The target is an HTH marR-type domain-containing protein from Secundilactobacillus.

Target sequence: MEQDQITTIRQFNREYVQLLGVLDRRVFDTELPFPEARILLMIFEQQSIRPIDVAAALSVDKGYVSRLIRQLEAKQFVKKVPSAQDGRSKLLQLTSAGVALAQQIDADSNAQITQLFDPLTVEDKKAALQAIKTLQQLLLK

Starting nanobody, numbered sequentially rather than by an antibody scheme: QVQLQESGGGLVQAGGSLRLSCAASGSTVSKYIMTWYRQAPGKQREWVATMTSRGRKGYASSVEGRFTLSRDNAKNTVYLQMNSLKPEDTAVYYCNLLRGSDEYWGQGTQVTVSS

The two are predicted to dock like this:
Amino acid sequence: MEQDQITTIRQFNREYVQLLGVLDRRVFDTELPFPEARILLMIFEQQSIRPIDVAAALSVDKGYVSRLIRQLEAKQFVKKVPSAQDGRSKLLQLTSAGVALAQQIDADSNAQITQLFDPLTVEDKKAALQAIKTLQQLLLK
Amino acid sequence: QVQLQESGGGLVQAGGSLRLSCAASGSTVSKYIMTWYRQAPGKQREWVATMTSRGRKGYASSVEGRFTLSRDNAKNTVYLQMNSLKPEDTAVYYCNLLRGSDEYWGQGTQVTVSS
């Protein structure tokens, strides 16, 4: 790769990471601390998941995940249920309050993306989406 | 400082209805997560219902279909409408406000359902 191509990619990475950080703070920190919200949304997406699989998917320490899960349980957003395979193993699921909060966070996140793209023309939105799909297919398998 | 005041408790016959109120000061109910809990004598505190800042709601299975959350933003108050009350619903009902990592509790209001 040419040096000017490398420089372009690195600049994009810096600017886009900064943009994503601003968007995440606007959606998450009002309702629930961001680390708890990440776990809540992961459980929402998976419908049920083991605590060890949460730690693996987020690439974080198991002790840290256990602490956050206990906080979510104490707030009545998360419950543990027996695994269908082994009644002694526990899976994480959302309570109905957890589902309500996850749906709200999901809707607020969608609204933020809509607002971000709102100033773009229809043609530019289409181009941006296609570029994202291309990057996902080539780099983010 | 954040203060929560519950009201609307009392004695009611089974099958009856009550509406509990939780009035807040020092914080805005529509910005935070509002939760009702209850505690019967000799029992652990039990989750009842939760409303998110945008008004999405969750209910414990024991009350779903009978209890309804609502709020009045102008009065900074959350309501719990309790219909088809059963003797098992007898408890002190507590309002809770969750603001990030901070929790605030009211003093509770007694609900007694006679058979």

However plausible, all structures and binding effects here were computed, not measured.

## Mutant 1

Our model estimated that Lys31→Tyr/Arg56→Gln/Lys57→Asn/Gly100→Lys greatly diminished binding. In the binder's CDR2, Arg56 had rested against target Ala100, Gln103 and Gln104, while the other three residues had only grazed the surface. No reliable complex emerged, so the loss could not be traced to any one edit. The starting design remained the parent sequence.

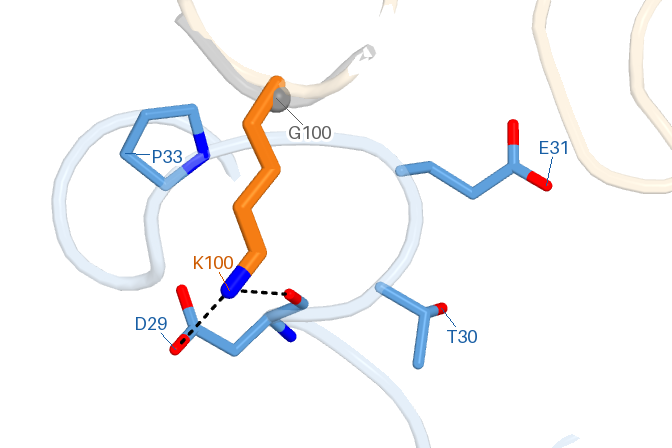
Binder Gly100→Lys near target Asp29, Thr30, Glu31 and Pro33, with the old residue gray, the new one orange and the target's residues blue. In every panel, a dashed line is a polar contact in that particular model; the text counts only contacts that most of the models share.

## Mutant 2

After Tyr32→Phe, the binder was predicted to hold the target about as tightly as the parent sequence did. Either ring at this CDR1 position only brushed target Thr30, suggesting that the hydroxyl contributed little. The edit was not kept.

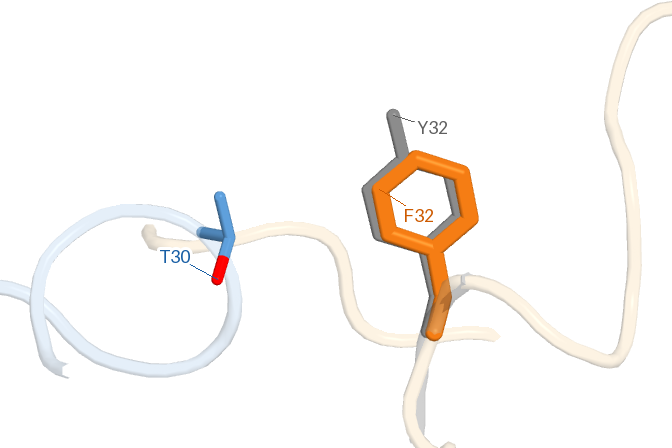
Binder Tyr32→Phe beside target Thr30.

## Mutant 3

Predicted binding strength for the Arg56→Tyr variant was higher than for the parent sequence. Tyrosine lay against the same helical target residues as arginine had (Ala100, Gln103 and Gln104), and binder Tyr32 also settled onto target Thr30. Arginine had formed no salt bridge here, so a flat, less flexible ring may simply have covered this uncharged patch better. Tyr56 was carried forward.

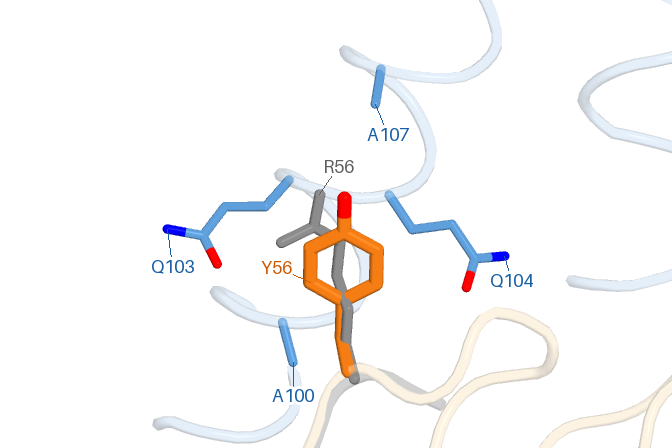
Binder Arg56→Tyr with target Ala100, Gln103, Gln104 and Ala107.

## Mutant 4

With Leu98→Ile in this binder, computed binding stayed roughly put. Leucine, in CDR3, had leaned on target Lys75 and Phe77, whereas isoleucine kept only Lys75. Binder Tyr32 also lost its packing against target Thr30, but binder Gly100 gained a main-chain hydrogen bond with target Glu31. These changes may have cancelled out, and Leu98 stayed.

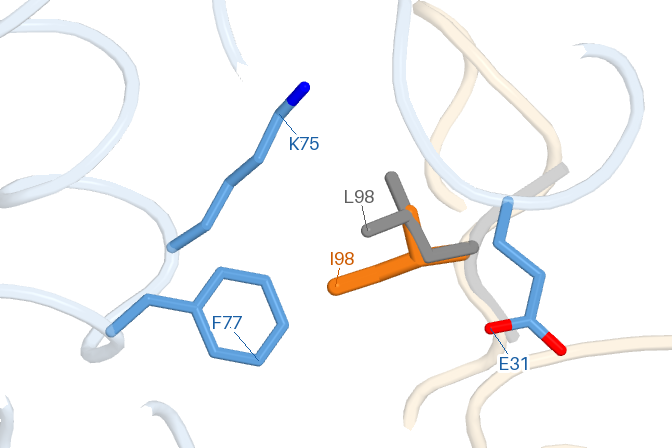
Binder Leu98→Ile with target Glu31, Lys75 and Phe77.

## Mutant 5

The Gly100→Ala mutant was classified as about neutral for predicted affinity. In CDR3, glycine had skimmed target Thr30, Glu31, Pro33 and Lys75, and alanine made only glancing contact with Glu31 and Lys75. The added methyl apparently found nothing to settle against in this background, and the parent sequence was unchanged.

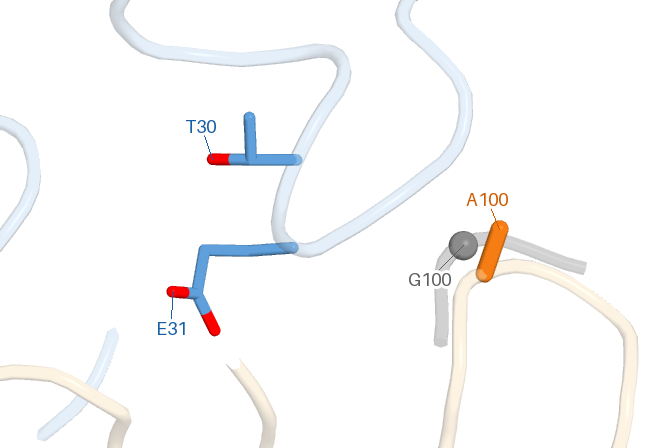
Binder Gly100→Ala near target Thr30 and Glu31.

## Mutant 6

In this binder, Ile33→Val/Tyr56→Ile/Gly58→Ala/Ser101→Asp reduced predicted binding. In CDR1, Val33 held on to target Glu31 and Phe77 but no longer reached Leu101. Binder Ile56 kept the tyrosine's partners, and Ala58 pressed against target Ser96. In CDR3, Asp101 formed a salt bridge with target Lys75 but sat close to the like charge of target Glu36.

Elsewhere, new backbone hydrogen bonds formed with target Glu31 and Lys75, while binder Trp47 came away from target Gln76 and binder Tyr59 lost its backbone hydrogen bond to target Ser96. Charge repulsion and the missing ring were plausible costs, though this mutant isolated neither. None of the edits was kept.

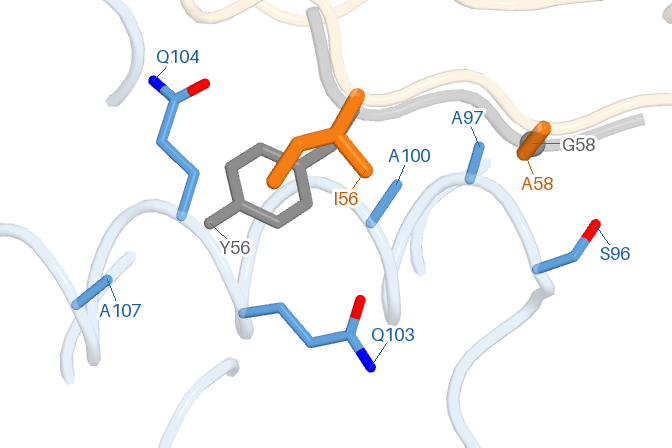
Binder Tyr56→Ile/Gly58→Ala with target Ser96, Ala97, Ala100, Gln103 and Gln104.

## Mutant 7

Our model estimated that Arg54→Gln/Gly58→Leu/Leu98→Glu/Arg99→Gln left binding about the same. The nanobody, however, sat differently on the target. Binder Arg54 had gripped target Gln104 and formed a salt bridge with Asp108, whereas Gln54 hydrogen-bonded to the backbone of target Ala74. Binder Leu58 lay against target Ala97 and Leu101.

Binder Glu98 traded leucine's contacts for a salt bridge with target Lys79, packing against Thr95 and Ser96, and hydrogen bonds to Ser96. Binder Gln99 found no steady partner. Because this was another arrangement, it said little about what the original one tolerated. The parent sequence was retained.

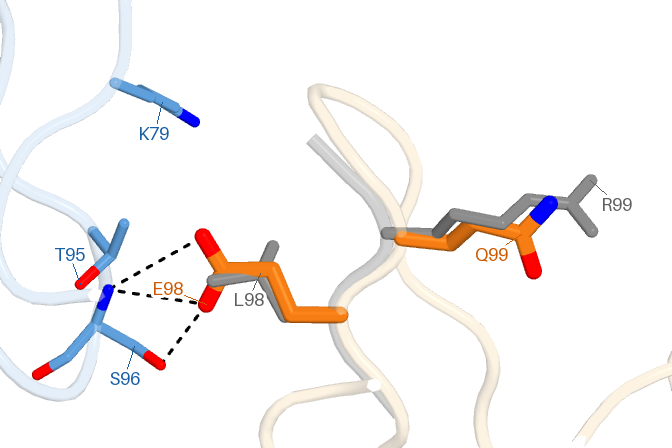
Binder Leu98→Glu/Arg99→Gln with target Lys79, Thr95 and Ser96, the old binder superimposed on the new pose.

## Mutant 8

After Lys31→Arg/Ile33→Asn/Thr52→Ser/Arg54→Ile, the binder was expected to hold on far more loosely than the parent sequence. It could not be placed with confidence. Binder Ile33 had covered target Glu31, Phe77 and Leu101, while Thr52 had rested on target Ala100 and Leu101 and hydrogen-bonded to Gln104. Stripping hydrophobic surface from both, along with the Arg54 charge that paired with target Asp108, probably removed too much support. The edits were dropped.

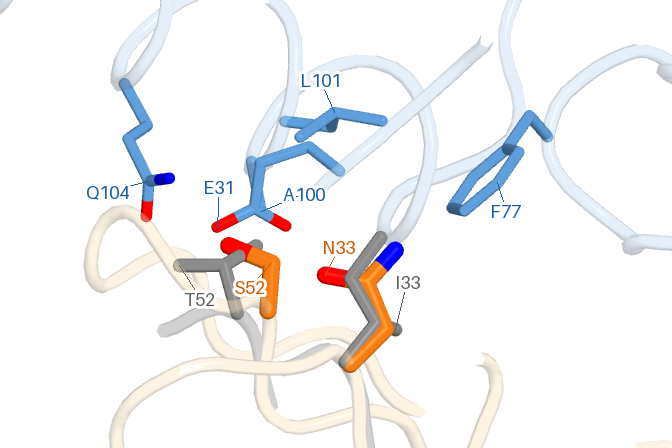
Binder Ile33→Asn/Thr52→Ser overlaid on the earlier pose, with target Glu31, Phe77, Ala100, Leu101 and Gln104.

## Mutant 9

Modelled binding strength for the Ile33→Val/Tyr59→Trp/Gly100→Ala/Ser101→Arg variant was higher than for the parent sequence. CDR3 now engaged a target loop it had only skimmed. Binder Ala100 made a main-chain hydrogen bond with target Thr30 and nestled against Thr30 and Leu32, while Arg101 formed a salt bridge with target Asp29.

Binder Val33 gave up target Leu101, and Trp59 preserved the backbone hydrogen bond to target Ser96. Elsewhere in the binder, Trp47 reached target Thr95, Ser53 added a backbone hydrogen bond to target Glu31, and Tyr32 lost its packing on Thr30. Since Gly100→Ala alone had been neutral, the arginine may have drawn CDR3 to where the methyl could be useful. All four edits entered the parent sequence.

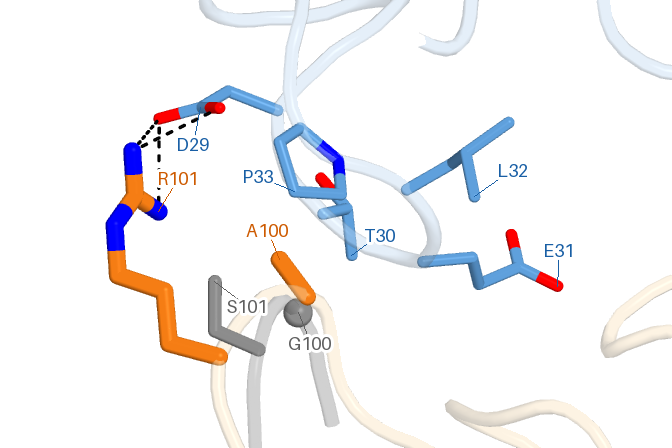
Binder Gly100→Ala/Ser101→Arg with target Asp29 through Pro33.

## Mutant 10

With Val33→His/Thr52→Asn/Lys57→Met/Leu98→Asp, computed binding went down sharply. No dependable structure was obtained. Binder Lys57 had been peripheral, but Val33, Thr52 and Leu98 had between them covered target Phe77 and Leu101. Polar or charged replacements would be costly to bury against those hydrophobic residues, which may explain the drop. The mutant was discarded.

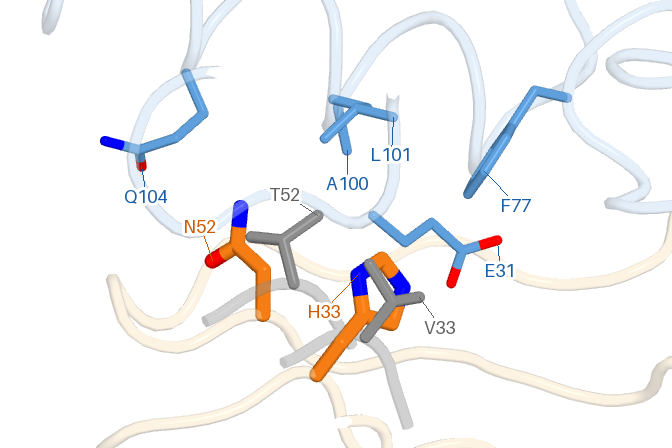
Binder Val33→His/Thr52→Asn with target Glu31, Phe77, Ala100, Leu101 and Gln104.

## Mutant 11

The Arg54→Ile/Tyr56→Lys/Trp59→Leu/Leu98→Ile mutant was predicted to be strongly affinity-reducing. Its placement was too uncertain to read new contacts. Leu98→Ile had been neutral in an earlier background, so suspicion fell on CDR2, which lost both the charge facing target Asp108 and the ring lying across target Gln103 and Gln104. Nothing was carried forward.

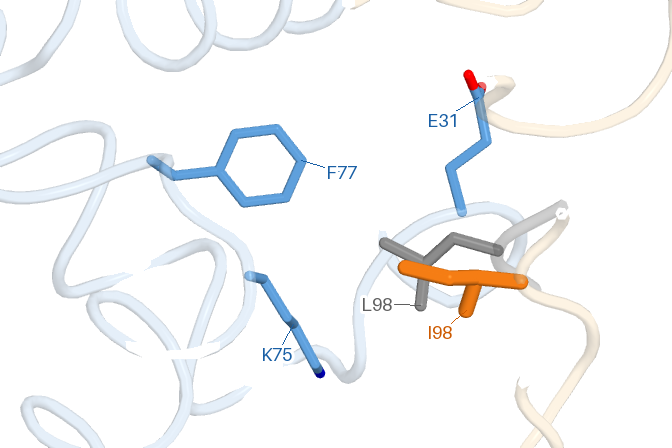
Binder Leu98→Ile overlaid on the earlier pose, with target Glu31, Lys75 and Phe77.

## Mutant 12

In this binder, Gly58→Arg greatly reduced modelled binding. The CDR2 glycine had sat lightly over target Ser96, Ala97 and Ala100, and with arginine no convincing complex formed. There was probably too little room for a long side chain against that helix. Consistent with this, the small alanine had fitted there, whereas leucine had appeared only in a rearranged complex. Gly58 stayed.

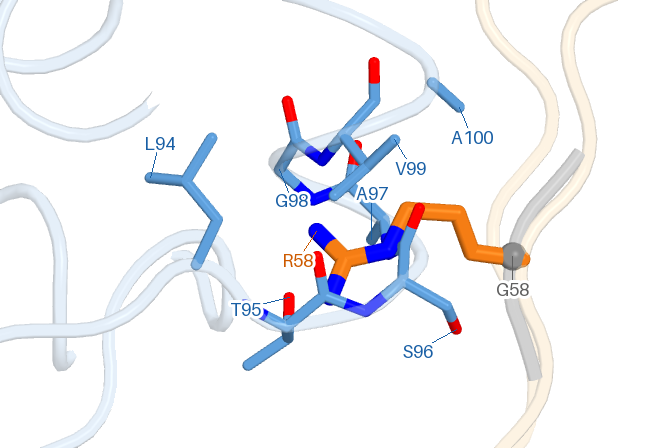
Binder Gly58→Arg overlaid on the earlier pose, with target Leu94 through Ala100.

## Mutant 13

Our model estimated that Tyr56→Ile/Gly58→Ala/Arg99→Glu/Ala100→Gly severely diminished binding. Binder Ile56 lost target Gln103, although Ala58 gained packing against target Ser96. Binder Gly100 kept the main-chain bond to target Thr30 but not the packing on Thr30 and Leu32, and Glu99 merely brushed Thr30.

Unedited binder residues suffered too: Val33 lost target Phe77, Trp47 lost Thr95, and Arg101 lost its salt bridge to Asp29. Reversing a charge beside the acidic target loop may have contributed. The edits were rejected.

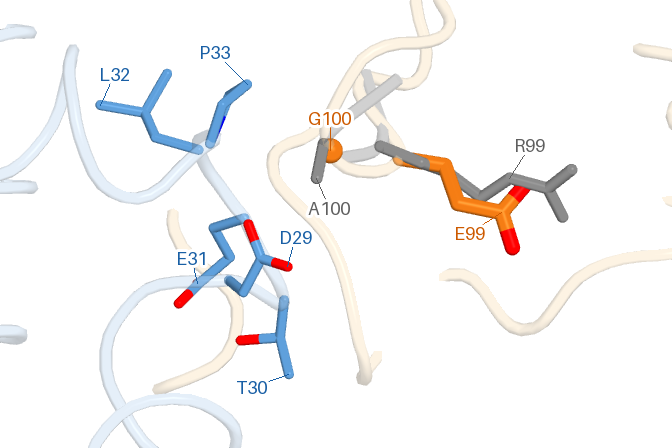
Binder Arg99→Glu/Ala100→Gly with target Asp29 through Pro33.

## Mutant 14

After Ala100→Asp, the binder was predicted to hold on more loosely than the parent sequence. Aspartate lost alanine's hydrogen bond and packing, and only grazed target Asp29, Thr30 and Pro33. Binder Arg101's salt bridge also disappeared, as did Val33's packing and Ser53's backbone bond with target Glu31. Repulsion from target Asp29 and Glu31 was a likely cause, and alanine stayed.

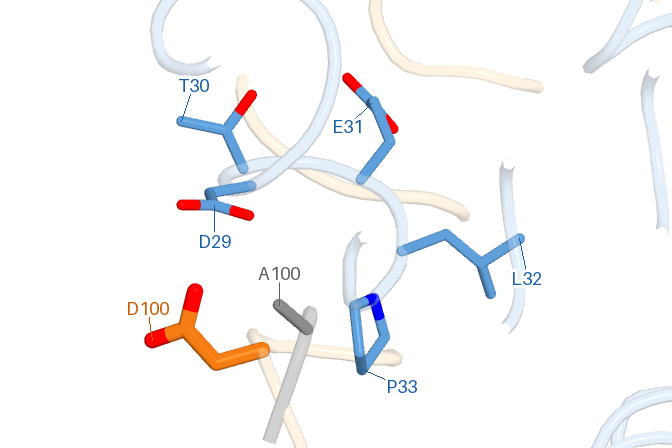
Binder Ala100→Asp with target Asp29 through Pro33.

## Mutant 15

Computed binding strength for the Tyr56→Ile variant was lower than for the parent sequence. Isoleucine still rested on target Ala100 and Gln104 but fell short of Gln103. Together with the earlier gain over arginine, this suggested that the ring's breadth mattered more than hydrophobicity alone. Tyr56 was retained.

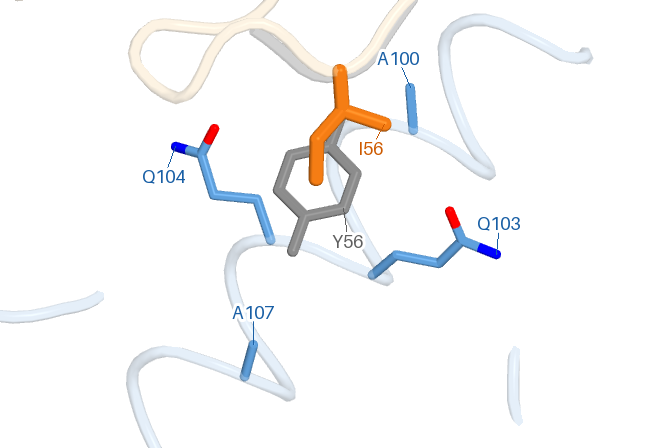
Binder Tyr56→Ile with target Ala100, Gln103, Gln104 and Ala107.

## Mutant 16

With Val33→Ala/Tyr56→Ile/Ala100→Gly/Arg101→Asp, predicted binding went down steeply. No trustworthy arrangement was found. Three edits shrank side chains that had lain against the target, and the fourth put a negative charge where arginine had paired with target Asp29. Tyr56→Ile was already unfavorable alone, and the others probably compounded it. The parent sequence stood.

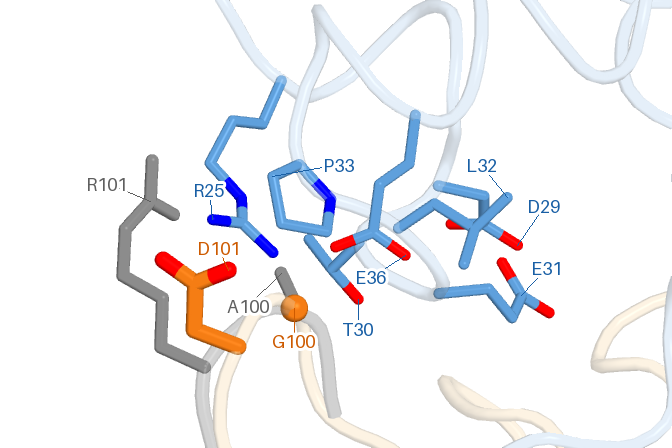
Binder Ala100→Gly/Arg101→Asp with target Arg25, Asp29 through Pro33, and Glu36.

## What the predictions favored

The best design was mutant 9, carrying Ile33→Val/Arg56→Tyr/Tyr59→Trp/Gly100→Ala/Ser101→Arg relative to the start. Its predicted binding was far better than the starting nanobody's, with moderate confidence in the modelled interface.

Final sequence: QVQLQESGGGLVQAGGSLRLSCAASGSTVSKYVMTWYRQAPGKQREWVATMTSRGYKGWASSVEGRFTLSRDNAKNTVYLQMNSLKPEDTAVYYCNLLRARDEYWGQGTQVTVSS

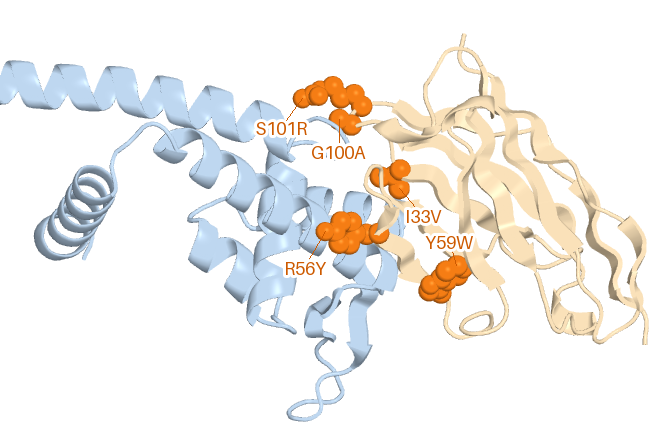
The whole final complex, with the target pale blue, the binder pale orange and the side chains that differ from the start as orange spheres.

Along the target helix from Ser96 to Asp108, the predictions favored an aromatic ring at binder position 56 and glycine at 58. The best design also kept Thr52 and Ser53 for hydrogen bonds to target Gln104, and Arg54 opposite target Asp108, though none was tested alone. Binder Trp59 contributed a backbone bond, so its side-chain preference remained unclear.

Around target Phe77, the favored binder residues were aliphatic: valine or isoleucine at 33, and leucine or isoleucine at 98. Framework Tyr37 and Trp47 covered the neighboring target Gln76. At the acidic target loop from Asp29 to Leu32, the predictions favored a small nonpolar residue at binder position 100 together with a positive charge at 101.

They argued against acidic residues at binder positions 99 to 101 (shown most directly at 100), arginine at 58, loss of the ring at 56, and combinations that put polar side chains over target Phe77 and Leu101.